A phenylalanine on a loop of the target, a Secretin/TonB short N-terminal domain-containing protein from Gammaproteobacteria, lay against both CDR1 and CDR2 of the starting nanobody. All structures and binding outcomes described here were computed, and none was measured.

Target sequence: MWKLVFSAVLSSSLLLNGCAPSQTSSIPDLGGNCDKIASYNIDFKRFDEVAQQLVHATGCMIETDLSKYGHIQPHRIRGTMSIRQALRIAIQGTPLKIIHEEKNKITIGQQ

Starting nanobody: QVQLQESGGGLVQAGGSLRLSCAASGNILSIYSMGWYRQAPGKERELVAGIFSNGSTIYADSVKGRFTISRDNAKNTVYLQMNSLKPEDTAVYYCAVFRLSRSRRFSGESYWGQGTQVTVSS

Residues are numbered sequentially along each chain, not by an antibody scheme, and all mutations were in the binder. The phenylalanine, target Phe44, touched binder Tyr32, Phe52, Asn54 and Ser56. CDR2 also paired backbone to backbone with a target strand at Ser39 and Asn41, while CDR3 lay along the target helix running from Asp48 to Ala57. Each variant was made from the best design so far, called the template.

The first variant had asparagine in place of Ser56, serine in place of Phe98 and leucine in place of Phe106. Ser56 had touched target Ile42 and Phe44 and hydrogen-bonded to the Asp43 backbone. Phe98 had rested on target His56, and Phe106 on target Gln52 and Val55. Grafting these mutations onto the template greatly loosened its predicted grip. No reliable pose emerged, so contacts could not explain the loss.

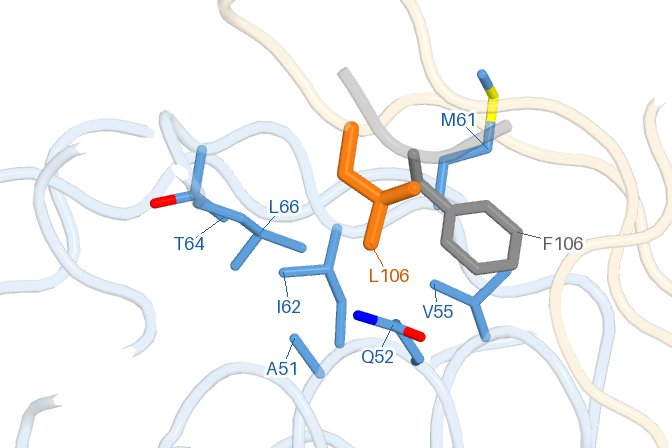
Leucine in place of Phe106 near target Gln52, Val55 and Ile62, with the old side chain gray, the new one orange and target residues blue. In every panel, a dashed line is a polar contact in that particular model; the text goes by what most predictions agree on, which may be fewer bonds.

Next came phenylalanine in place of Leu100, arginine in place of Ser101 and glycine in place of Phe106. All three original residues had contacted target Gln52, with Leu100 also reaching Glu49 and Phe106 reaching Val55. Binding was expected to be on par with the template's. In a shifted pose, Phe100 lay against target Asp48 and Gln52, and both Arg101 and Gly106 made backbone hydrogen bonds to Gln52, which may have offset the lost ring.

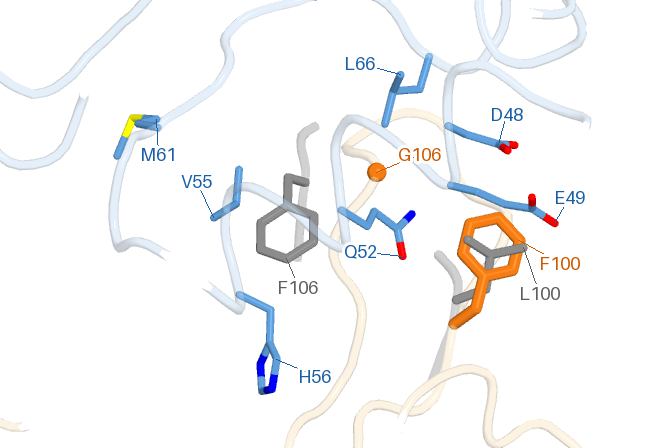
Glycine in place of Phe106 and phenylalanine in place of Leu100, near target Asp48, Glu49, Gln52 and Val55.

Another variant combined valine in place of Ser56, tryptophan in place of Tyr59 and isoleucine in place of Phe106. Tyr59 had paired with the backbone of target Ser39, while the other two had met the Phe44 loop and the helix, respectively. Compared with the template, the variant was predicted to bind far more weakly. It could not be placed with confidence, leaving the cause unresolved.

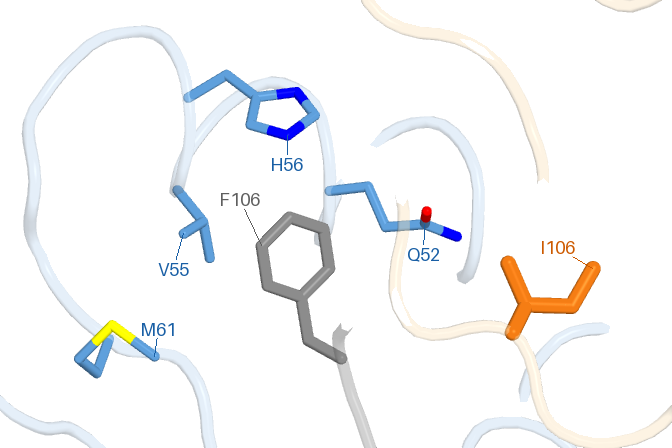
Isoleucine in place of Phe106, overlaid on the template's pose, with target Gln52, Val55, His56 and Met61.

Phenylalanine in place of Glu109 changed a CDR3 residue that had no consistent target contact. Modelled engagement of the target persisted essentially unchanged. The new ring only grazed target Ser25, and Phe106 gained contact with target Ala51. Position 109 was probably too peripheral to bury a hydrophobic group usefully.

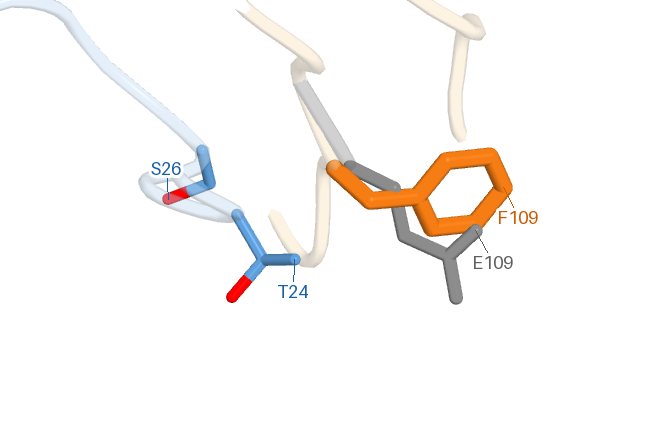
Phenylalanine in place of Glu109 near target Thr24 and Ser26, with the template overlaid on the variant's pose.

Arginine in place of Ser56 altered only the small residue that sat against target Ile42 and Phe44 and bonded to the Asp43 backbone. Under this mutation, predicted binding was far worse, and no dependable pose was found. A serine hydroxyl can reach a backbone at close quarters, where a long, charged side chain probably cannot fit. Crowding here may also have harmed the earlier asparagine and valine variants.

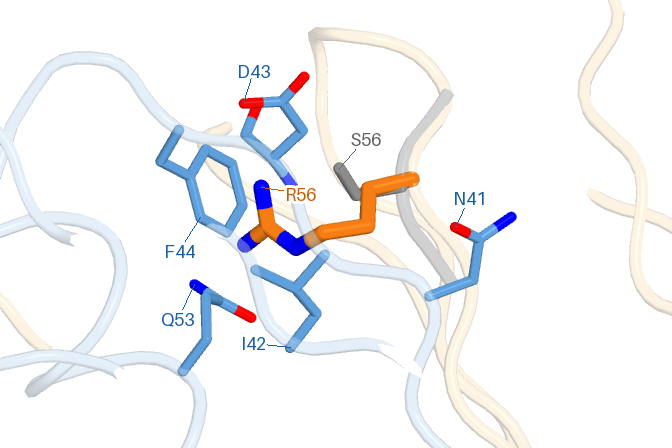
Arginine in place of Ser56, overlaid on the template's pose, with target Ile42, Asp43 and Phe44.

Phenylalanine in place of Tyr32 was tested with serine in place of Phe98 and valine in place of Arg104. Tyr32 had contacted target Phe44, Glu49 and Gln53, Phe98 had met target His56, and Arg104 had brushed target Leu66 and Ser67. The computed comparison with the template came out about even. Phe32 and Ser98 kept the same partners, and Val104 skimmed target Thr64 and Leu66. The tyrosine hydroxyl and the ring at 98 thus appeared dispensable in this combination.

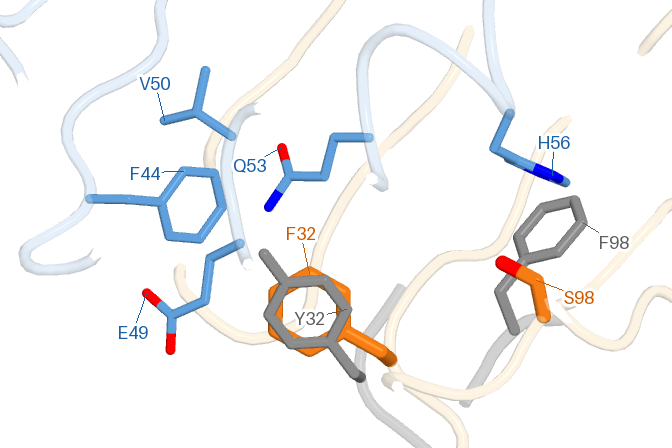
Phenylalanine in place of Tyr32 and serine in place of Phe98, with target Phe44, Glu49, Gln53 and His56.

The next variant carried asparagine in place of Ser33, glutamine in place of Phe52 and threonine in place of Phe98. Ser33 had hydrogen-bonded to target Gln53, Phe52 had lain against target Ile42, Phe44 and Gln53, and Phe98 against target His56. Adding these mutations sharply weakened the template's modelled hold. No pose was trustworthy, and although losing the ring beside target Phe44 was a plausible cause, it was not isolated.

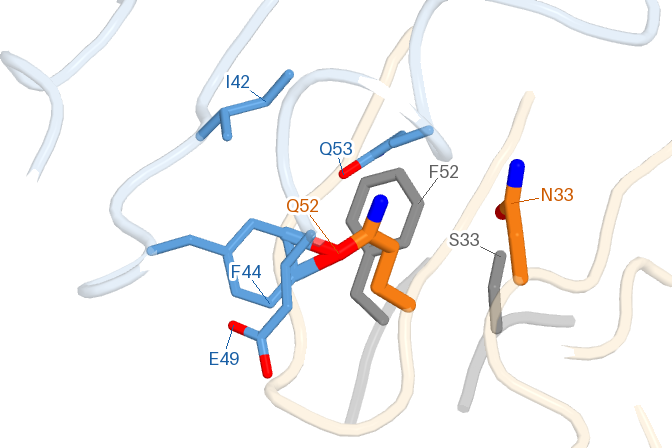
Glutamine in place of Phe52 and asparagine in place of Ser33, with target Ile42, Phe44, Glu49 and Gln53.

Asparagine in place of Tyr32, histidine in place of Phe52 and valine in place of Phe106 changed the aromatic residues beside target Phe44 and Gln53, along with the one on target Gln52 and Val55. Binding was expected to be stronger than the template's, and this variant became the template. His52 stayed against target Phe44 and formed a hydrogen bond to Glu49, which Asn32 only grazed. Val106 contacted target Ala51, Gln52, Val55, Ile62 and Leu66. Ile58 gained contact with target Gln53, while Ser33 lost its bond to that residue and Leu100 left target Gln52. Histidine plausibly suited a spot with both aromatic and acidic neighbours, but this variant alone could not assign the credit.

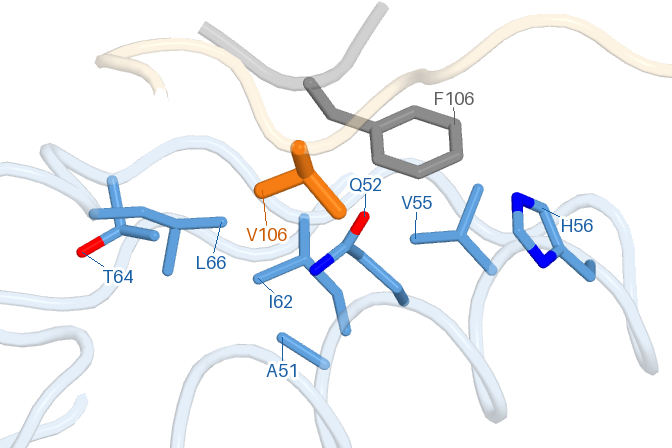
Valine in place of Phe106, with target Ala51, Gln52, Val55, Ile62 and Leu66.

Phenylalanine in place of Val106 then returned the original residue to the largely nonpolar patch that valine had occupied. Against the template, the variant was predicted to bind more tightly, and it was carried forward with Asn32 and His52. The pose shifted, and Phe106 contacted target Gln52, Val55, Met61, Ile62 and Leu66. Binder Arg45 reached target Leu30, and Tyr111 reached target Thr24. The larger ring probably filled the patch more fully.

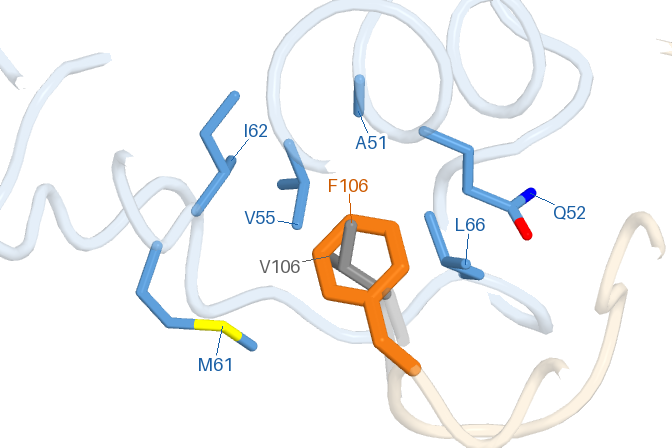
Phenylalanine in place of Val106 near target Val55, Met61, Ile62 and Leu66, with the preceding design overlaid on the variant's pose.

Histidine in place of Asn54 was combined with valine in place of Phe98 and isoleucine in place of Ser110. Asn54 had bonded to the target Asp43 backbone and touched Phe44, Phe98 had rested on target His56, and Ser110 had skimmed target Thr24 and Ser26. Predicted engagement waned steeply. Without a reliable pose, the loss could not be traced to any one contact.

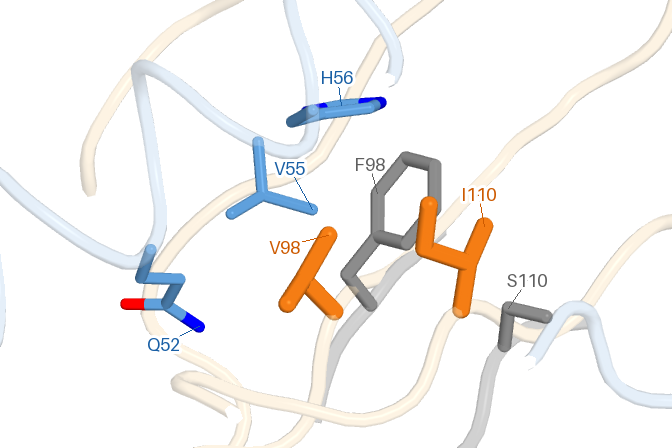
Isoleucine in place of Ser110 and valine in place of Phe98, with target Gln52, Val55 and His56.

Leucine in place of Ile58 moved the branch point of a side chain lying against target Tyr40, Ile42 and Gln53. With this mutation, computed binding was far worse. Leu58 touched target Tyr40 and Ala57 in a shifted pose, and the contacts of Arg45 with target Leu30 and of Tyr111 with target Thr24 disappeared. Because the two residues are similar in size and hydrophobicity, shape was the likely cause.

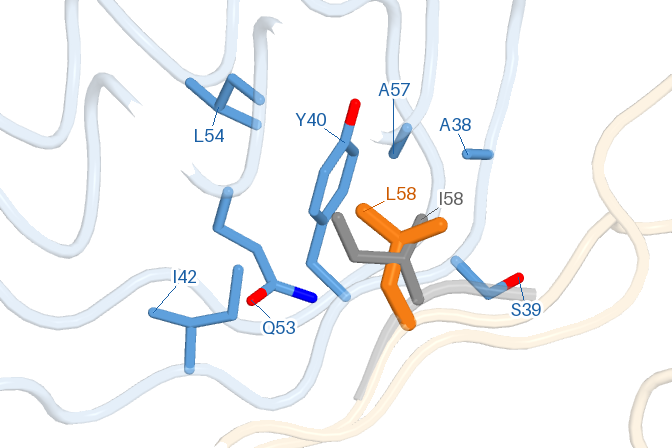
Leucine in place of Ile58, with target Tyr40, Ile42, Gln53 and Ala57.

Isoleucine in place of Ser103 enlarged a residue in light contact with target Leu66 and Ser67. Grafting it onto the template loosened the predicted grip. Ile103 made the same marginal contacts, and Tyr111 left target Thr24. The added hydrophobic bulk probably stayed exposed and may have disturbed CDR3.

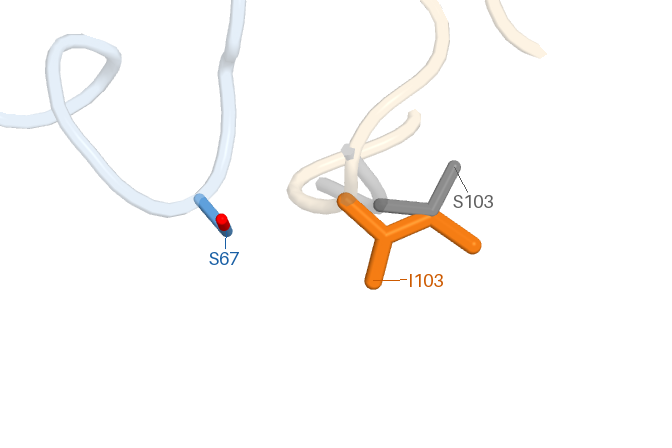
Isoleucine in place of Ser103, beside target Ser67.

Arginine in place of Asn54 changed the residue that bonded to the target Asp43 backbone and leaned on Phe44. Binding was expected to be far weaker than the template's. The pose shifted, and Arg54 merely brushed target Phe44 and Glu49. Target Glu49 lost both its hydrogen bond with His52 and a salt bridge with Arg102, and Arg45 left target Leu30. The long side chain apparently could not replace the short amide's bond and disrupted the polar contacts nearby.

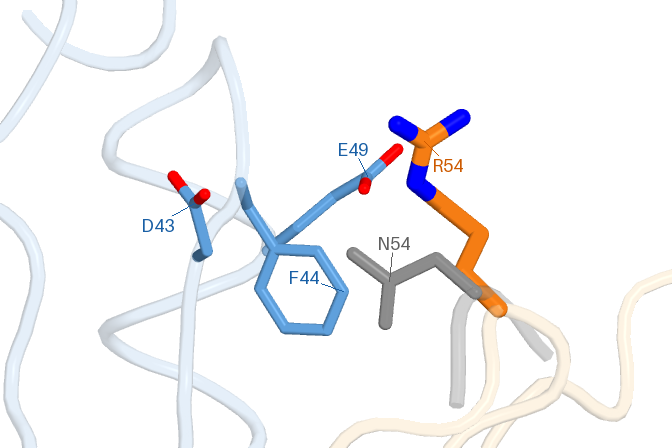
Arginine in place of Asn54, with target Asp43, Phe44 and Glu49.

A further variant had threonine in place of His52, tyrosine in place of Ser56 and methionine in place of Phe106. His52 and Ser56 had flanked target Phe44, bonding to Glu49 and Asp43 respectively, and Phe106 had covered the patch around target Val55. Relative to the template, it was predicted to bind much more weakly. No credible pose resulted. The outcome matched those of other variants with larger residues at 56, although either accompanying mutation could have contributed.

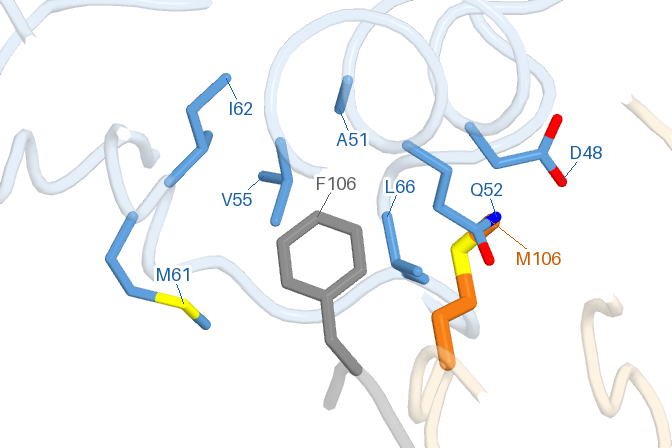
Methionine in place of Phe106, overlaid on the template's pose, with target Gln52, Val55, Met61 and Leu66.

Phenylalanine in place of His52 restored the starting residue where histidine had touched target Phe44 and bonded to Glu49. Modelled engagement fell sharply. Phe52 contacted target Phe44 and Gln53 but could not make the hydrogen bond, and Ile58 lost contact with target Gln53. This isolated the value of histidine, at least alongside Asn32, and suggested that its polar ring served the glutamate as a nonpolar ring could not.

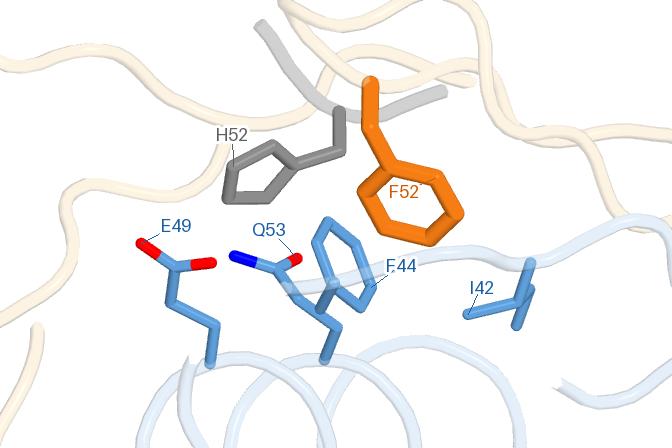
Phenylalanine in place of His52, with target Ile42, Phe44, Glu49 and Gln53.

Asparagine in place of Thr57, isoleucine in place of Tyr59 and lysine in place of Arg104 changed residues whose backbones paired with those of target Asn41, Ser39 and Leu66, respectively. Arg104 had also lain against target Asp65. The computed comparison with the template showed roughly equivalent binding. All these contacts survived, probably because main-chain hydrogen bonds depend little on the side chain.

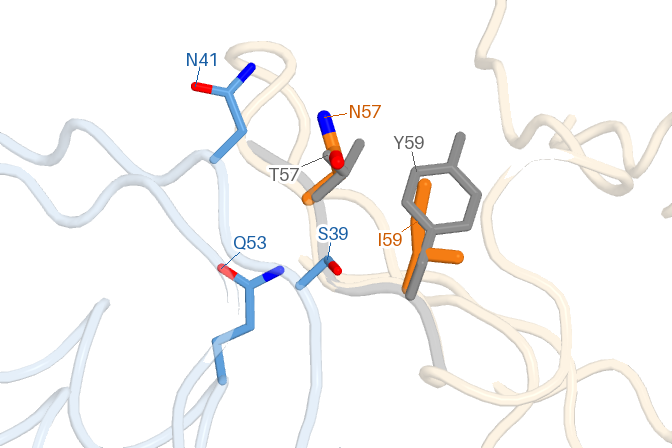
Asparagine in place of Thr57 and isoleucine in place of Tyr59, with target Ser39, Asn41 and Gln53.

Glutamine in place of Phe98 exchanged the ring on target His56 for a flexible amide. Under this mutation, predicted binding was far worse. Gln98 still touched target His56 and added Gln52, and Arg102 gained a backbone bond to target Ser67, so the contacts did not explain the loss. Aromatic packing may have mattered in this template, although serine had been tolerated here in a combination made from the starting design.

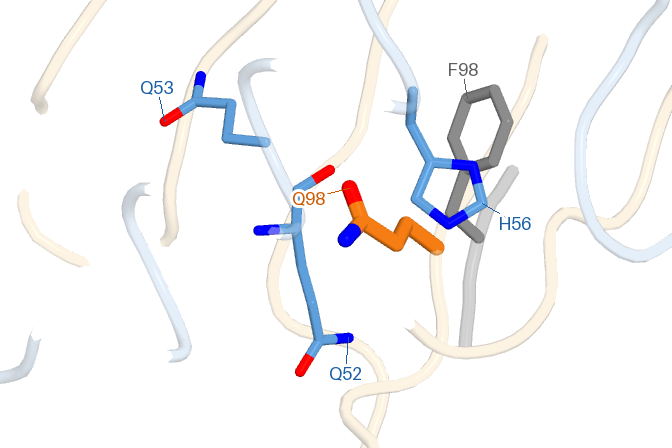
Glutamine in place of Phe98, with target Gln52, Gln53 and His56.

The best design overall was the template obtained when Phe106 was restored. It differed from the start only by asparagine in place of Tyr32 and histidine in place of Phe52, had a confidently modelled interface, and was predicted to bind far better.

Final nanobody: QVQLQESGGGLVQAGGSLRLSCAASGNILSINSMGWYRQAPGKERELVAGIHSNGSTIYADSVKGRFTISRDNAKNTVYLQMNSLKPEDTAVYYCAVFRLSRSRRFSGESYWGQGTQVTVSS

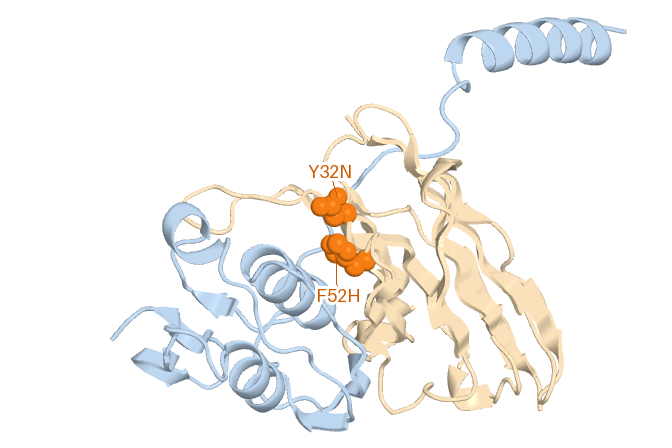
The final complex, with the target pale blue, the binder pale orange and the side chains that differ from the start as orange spheres.

Overall, the predictions favored a closely fitted CDR2 around target Phe44. This meant histidine at 52 to touch the ring and bond to target Glu49, the short polar Asn54 and Ser56 to reach the target Asp43 backbone, and isoleucine at 58 against target Tyr40, Ile42 and Gln53. Asn32 accompanied His52, but its own contribution was never isolated. In CDR3, they favored phenylalanine over valine at 106, on the patch formed by target Val55, Met61, Ile62 and Leu66, and phenylalanine over glutamine at 98, on target His56, although both rings had been replaceable in some combinations on the starting design. Binder Arg102 formed salt bridges with target Asp48 and Glu49 but was not varied.

The predictions tolerated the changes tried at binder positions 57, 59, 101 and 104, which bonded through the backbone, and gave no reward for hydrophobic bulk at the peripheral positions 103 and 109. They disfavored every variant that enlarged Asn54 or Ser56, as well as leucine at 58, isoleucine at 103 and a return to a purely nonpolar ring at 52.